# Mutating a minibinder against a helix-turn-helix protein

The target is a helix-turn-helix domain-containing protein from Alphaproteobacteria.

Target sequence: MTLRSNLMTALRHEVKRWNVTQAEAAARLGISQPRLNKLVKGRFNEFRLDTLAELASKAGLTLRMTIAAPKPPPKKKRAAEKTPVAA

Starting binder: SKEEDQFIALQLMIEAFKFLRQAKRSGNKELVREIRELIRQLDSILSEKDAEKARRSLREAIAKFREIARKIAAAA

Predicted complex (target, then binder):
């Protein structure tokens, strides 16, 4: 069970990549500087998962798992190979 | 698996928050309400302990997500 931790790690990495002040990062995410500080410190237990998802959305993050809900058929149609099949 | 279902629900939630901001900017109050309901459904899936119930709820949420996505695209 590491969804919260994984999402926190991705958020921290993205915020660091911005290379801006904590004040500017907080403004981009729409949260207070104290809240941003908790995020930067990795205090993932202080954030609900839906809050982390909202922040990830504001940061432009997309989780990379290729097995998505049934969408236009990339190779992620279902399981391993879907139609199970066949190419 | 339950873990894959939870990951999918989280992915959909991230996208649903994006749709929510778009619907708010367009002033579409009905769509905002639908998207908030979807987000609540996804949050429930993330905390659901029963794997079969989570999977069923996820199928429903995916269908709703697709409907909302079509409405967002049509409003562009």
């Amino acid at each position: 069970m590491t969804l919260r931790s994984n999402l926190m790690t991705a958020l921290r990495h993205e915020v660091k990549r911005w290379n801006v002040t904590q004040a500017e990062a907080a403004a981009r995410l729409g949260i207070s500087q104290p809240r941003l500080n908790k995020l930067v410190k990795g205090r993932f237990n202080e954030f609900r998962l839906d809050t982390l998802a909202e922040l990830a959305s504001k940061a432009g993050l997309t989780l990379r798992m290729t097995i998505a809900a049934p969408k236009p058929p990339p190779k992620k149609k279902r399981a391993a190979e879907k139609t199970p099949v066949a190419a | 698996s339950k873990e894959e279902d939870q990951f999918i629900a989280l992915q959909l939630m991230i996208e649903a928050f994006k749709f929510l901001r778009q619907a708010k900017r367009s002033g579409n109050k009905e769509l905002v309400r639908e998207i908030r309901e979807l987000i609540r459904q996804l949050d429930s899936i993330l905390s659901e302990k029963d794997a079969e119930k989570a999977r069923r709820s996820l199928r429903e949420a995916i269908a709703k997500f697709r409907e909302i996505a079509r409405k967002i695209a049509a409003a562009a």

All structures and binding outcomes here are computed predictions, not measurements.

## 1. E4Q + R66Y

Binder E4, in helix 1, grazes target M65 and I67; binder R66, in helix 3, makes no lasting contact. Predicted binding is essentially unchanged, so the starting design remains the incumbent, the best so far. Binder Q4 and Q6 settle against target M65 and L3 respectively, without evident benefit.

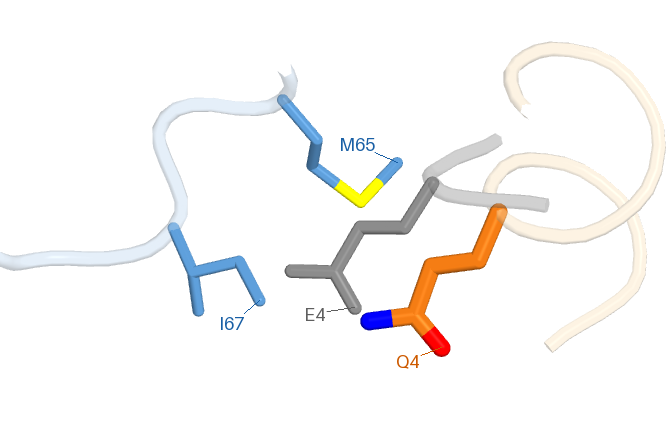
E4Q beside target M65 and I67, with the old side chain gray, the new orange and target residues blue. Only one of the repeated predictions is pictured each time, with dashes for its possible hydrogen bonds; the text goes by what most predictions agree on, which may be fewer bonds.

## 2. F7M + F17L

In binder helix 1, F7 rests on target L63 and M65, and F17 on target A53 and E54. Replacing both is predicted to impair binding severely. The rejected variant has no reliable placement, suggesting that at least one ring helps seat the helix.

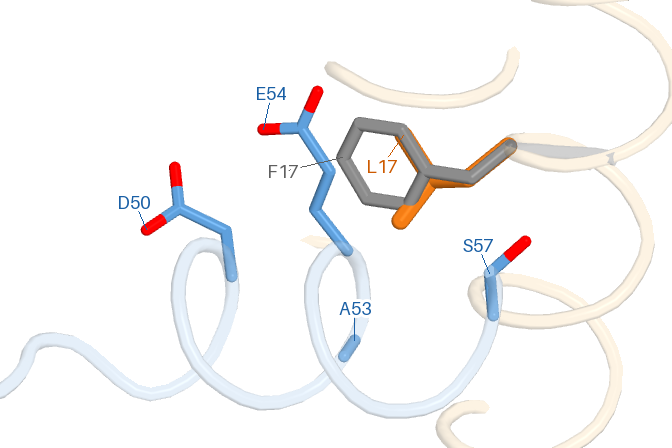
F17L, overlaid on the incumbent's pose, near target D50, A53, E54 and S57.

## 3. I62L + R66F

Binder I62 and R66, in helix 3, lack steady target partners. The pair is predicted to diminish binding and is dropped. Neither replacement engages the target, so contacts do not explain the loss.

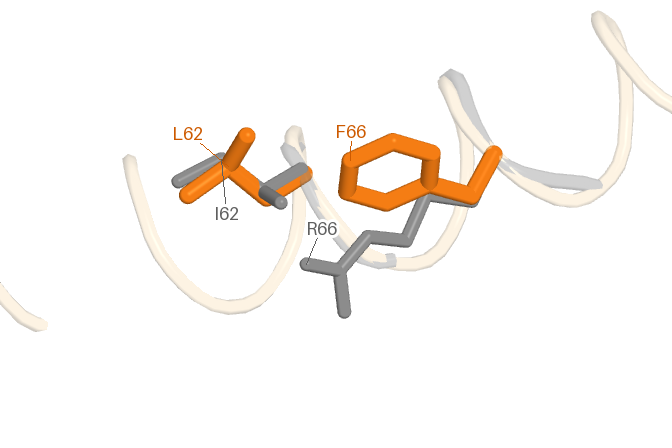
I62L + R66F, with the old binder overlaid on the new pose.

## 4. F17D + R66Q

Binder F17 covers target A53 and E54, while binder R66 lies off the interface. This variant is predicted to diminish binding sharply, and the incumbent stays. No dependable pose emerges; plausibly, aspartate sacrifices the ring's packing and is repelled by target E54.

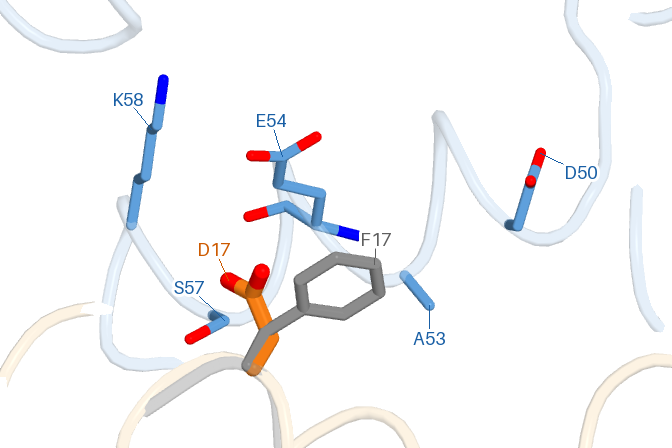
F17D, overlaid on the incumbent's pose, near target D50, A53 and E54.

## 5. I8T + D43N

Binder I8 has no steady partner. Binder D43, in helix 2, forms a salt bridge with target R48 but sits near the negatively charged target D50. The mutations are predicted to improve binding, and both carry forward. Binder N43 touches and hydrogen-bonds to target D50. Relieving repulsion may outweigh losing the salt bridge, though I8T could also contribute.

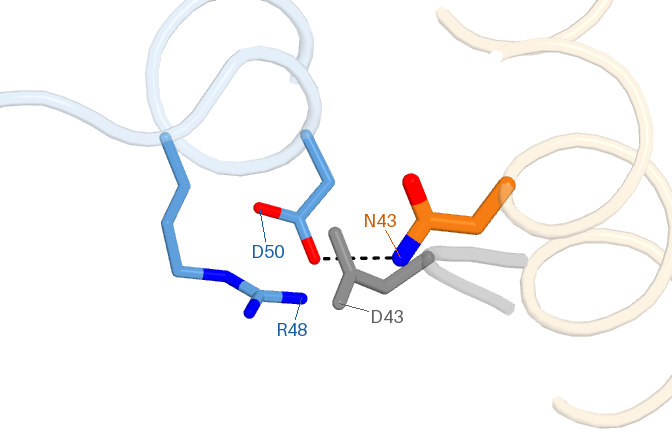
D43N with target R48 and D50.

## 6. I14H + E15D + K18Y

Along binder helix 1, I14 nestles among target A53, A56, S57 and L63, E15 brushes target T62, and K18 leans on target S57. The trio is predicted to impair binding greatly and is discarded. The binder shifts, and its H14 hydrogen-bonds to the backbone of target L61 but loses target A53. A polar ring may suit this largely nonpolar site poorly, although its effect is not isolated.

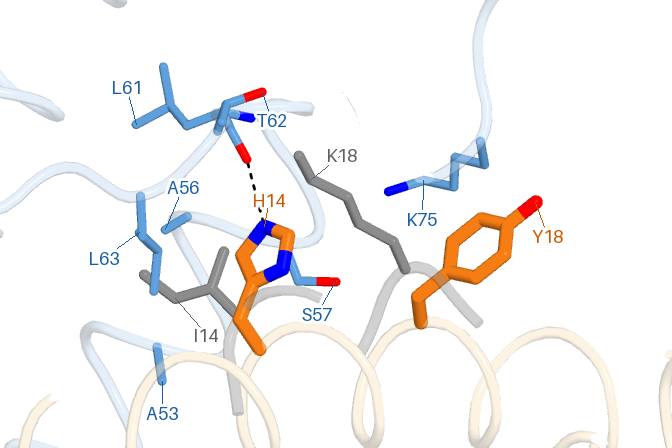
I14H + K18Y near target A53, A56, S57, L61 and L63.

## 7. F7A + E30G

Binder F7 lies against target L3, L63, R64 and M65; binder E30 is off the interface. Predicted binding holds about level, leaving the incumbent in place. Binder A7 merely grazes target L3, so the ring appears dispensable here, perhaps because an accompanying shift in pose compensates.

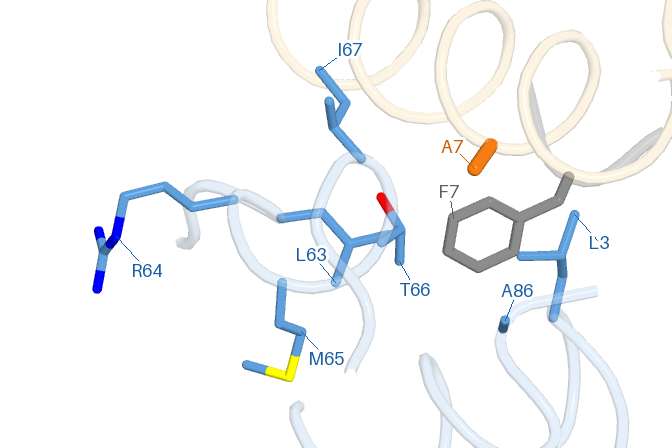
F7A near target L3, L63, R64 and M65.

## 8. L10M + R21K + R66Y

Binder L10 sits among target L3, L7, L49 and L63. Binder R21 hydrogen-bonds to target S57 and rests against target K58, while binder R66 is unengaged. The variant is predicted to diminish binding and is set aside.

In a shifted pose, binder M10 adds target A53 and binder Y66 hydrogen-bonds to target R78. However, binder K21 disengages and binder N43 loses its hydrogen bond. These losses may outweigh the gains.

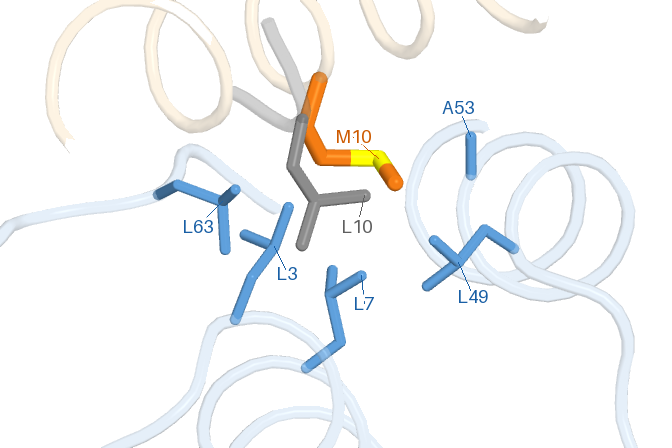
L10M among target L3, L7, L49, A53 and L63.

## 9. L10S + N43I

Binder L10 occupies the target's leucine cluster, and binder N43 hydrogen-bonds to target D50. Changing both is predicted to impair binding drastically, so the incumbent stands. The pose is uncertain, but both swaps look mismatched: serine is small and polar for an oily patch, and isoleucine's side chain cannot hydrogen-bond.

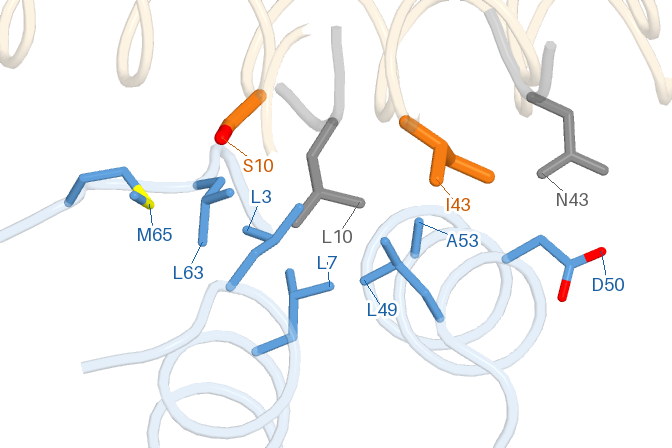
L10S + N43I near target L3, L7, L49, D50 and L63.

## 10. E15P + R21T + A73L

On the binder, E15 skims target T62, R21 holds target S57 and K58, and A73 has no partner. The combination is predicted to diminish binding steeply and is rejected. The binder moves: its T21 makes no lasting contact, while its F7 and L10 lose some packing. Proline may distort helix 1, compounding the loss of arginine.

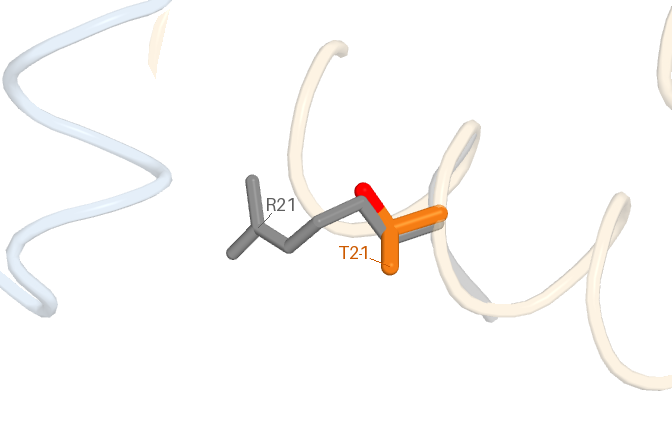
R21T, with the old binder overlaid on the new pose.

## 11. S26A + I35T + A76Q

Binder S26 in helix 1, I35 in helix 2 and the terminal A76 all lack steady target contacts. Together the mutations are predicted to boost binding, making this the incumbent. The new residues are also unengaged, and binder F7 loses target R64, so contacts leave the gain unexplained.

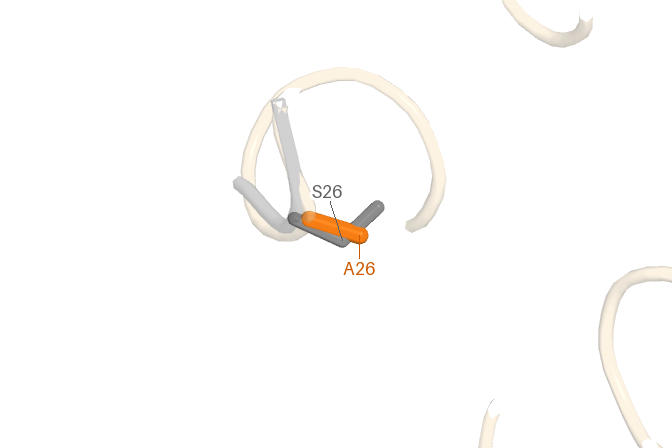
S26A, with the old binder overlaid on the new pose.

## 12. L10A + F17L

Binder L10 meets the target's leucine cluster, and binder F17 covers target A53 and E54. Shrinking both is predicted to impair binding severely, and neither mutation is kept. No reliable pose is found, probably because too much nonpolar packing disappears.

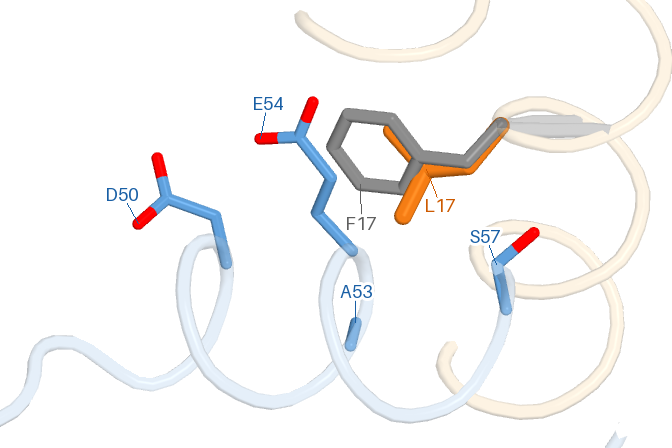
F17L, overlaid on the incumbent's pose, beside target D50, A53, E54 and S57.

## 13. F7I + R21K

Binder F7 touches target L3, L63 and M65; binder R21 engages target S57 and K58. The pair is predicted to diminish binding greatly, so the incumbent remains. In the altered pose, binder I7 retains only target L3 and binder K21 disengages, though binder K18 gains packing against target S57. Since F7A is tolerated, suspicion falls on lysine, which lacks arginine's reach, but branched isoleucine may also fit badly.

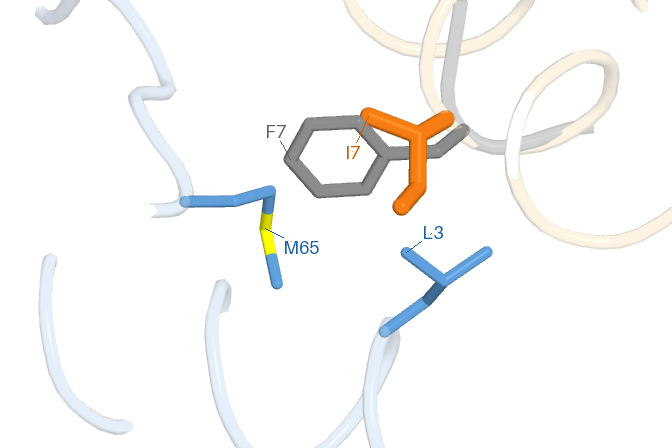
F7I near target L3 and M65, with the old binder overlaid on the new pose.

## 14. Q11A + L46A

Binder Q11 touches target L63 and hydrogen-bonds to its backbone; binder L46, in helix 2, meets target L49. Trimming both is predicted to improve binding, and this variant becomes the incumbent. Binder A11 still contacts target L63, while binder A46 only brushes target L3 and L49. The pose shifts and binder M13 reaches target L49, so smaller side chains may let helix 1 settle more snugly.

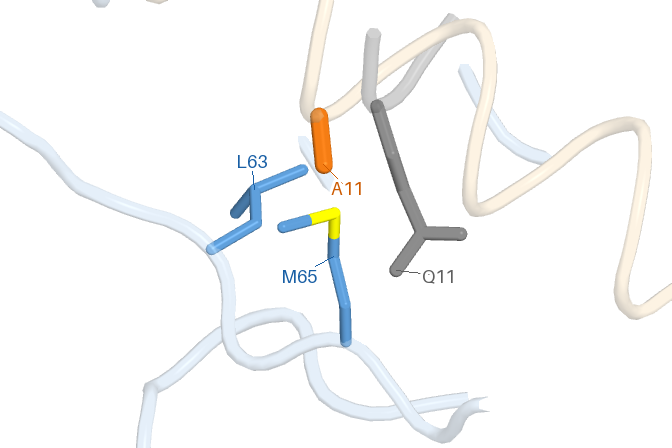
Q11A beside target L63 and M65.

## 15. F7L + F17K

Binder F7 rests on target L63 and M65, and binder F17 on target A53 and E54. These mutations are predicted to impair binding heavily and are dropped. The binder cannot be placed reliably. Although lysine could pair with target E54, it probably cannot replace the ring's broad surface.

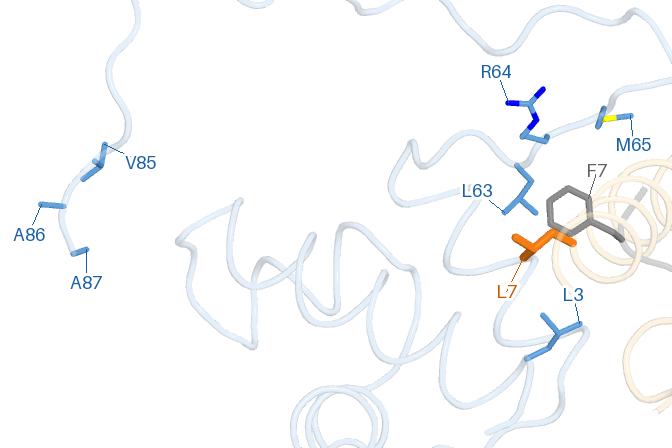
F7L near target L3, L63, R64 and M65.

## 16. Q6L + F17Y

Binder Q6 grazes target L3, while binder F17 lies over target A53 and E54. The variant is predicted to diminish binding and is not adopted. Binder L6 remains peripheral. Binder Y17 keeps the ring's contacts, adds target S57 and hydrogen-bonds to the backbone of target D50, but binder M13 loses target L49. Accommodating the hydroxyl may cost more than its bond returns.

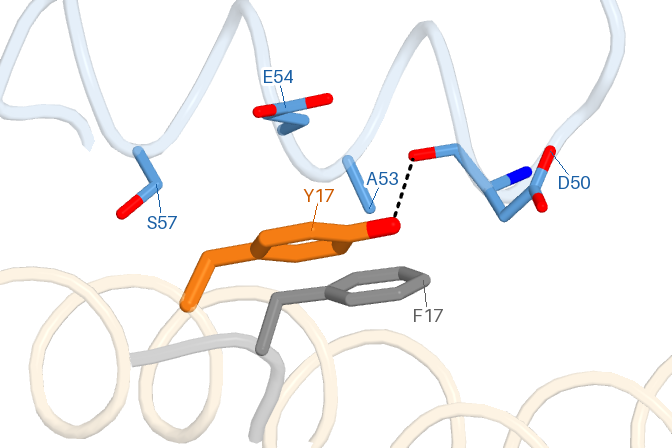
F17Y with target D50, A53, E54 and S57.

## 17. E30G + I45V + A63P

Binder E30 and I45, in helix 2, and A63, in helix 3, have no lasting target partners. Predicted binding scarcely moves, and the incumbent stays. The replacements remain off the interface, which may explain the tolerance, although binder M13 loses target L49.

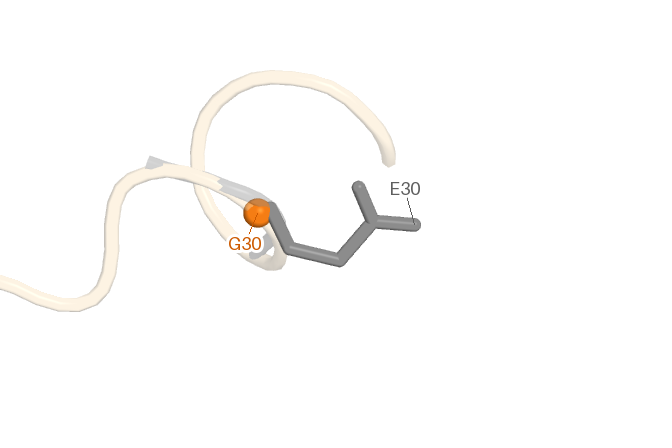
E30G in binder helix 2.

## The final design and what the target favors

The best design is variant 14, carrying I8T + Q11A + S26A + I35T + D43N + L46A + A76Q. Together these are predicted to improve binding greatly over the start, with a confidently modelled interface.

Final binder: SKEEDQFTALALMIEAFKFLRQAKRAGNKELVRETRELIRQLNSIASEKDAEKARRSLREAIAKFREIARKIAAAQ

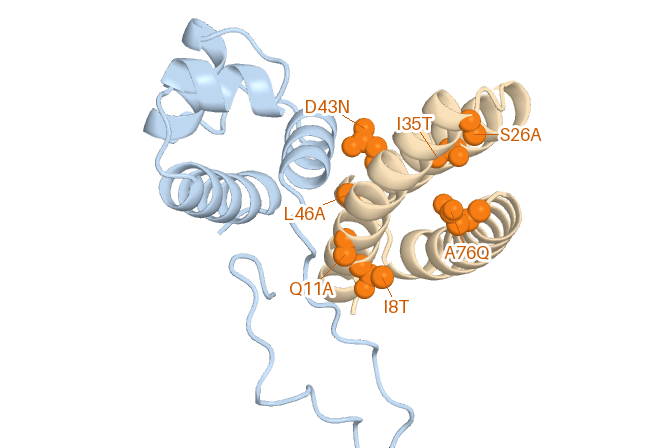
The final complex, with the target pale blue, the binder pale orange and mutated side chains as orange spheres.

The predictions favor an interface carried by binder helix 1. They prefer aliphatic side chains at binder L10, in the target's leucine cluster, and binder I14, beside target A53, A56 and L63. Binder M13 adds packing around target L49, D50 and A53. Binder position 17 fares best as phenylalanine, over target A53 and E54, and position 21 as arginine, hydrogen-bonding to target S57. Binder F7 can give way to alanine.

Around this core, the favored binder has a neutral amide at position 43, facing target D50, and small residues at 11 and 46. Because mutations come in groups, each preference is an inference. The predictions discourage shrinking binder L10 or F17, putting polar groups at 10, 14 or 17, replacing R21, or introducing proline into helix 1.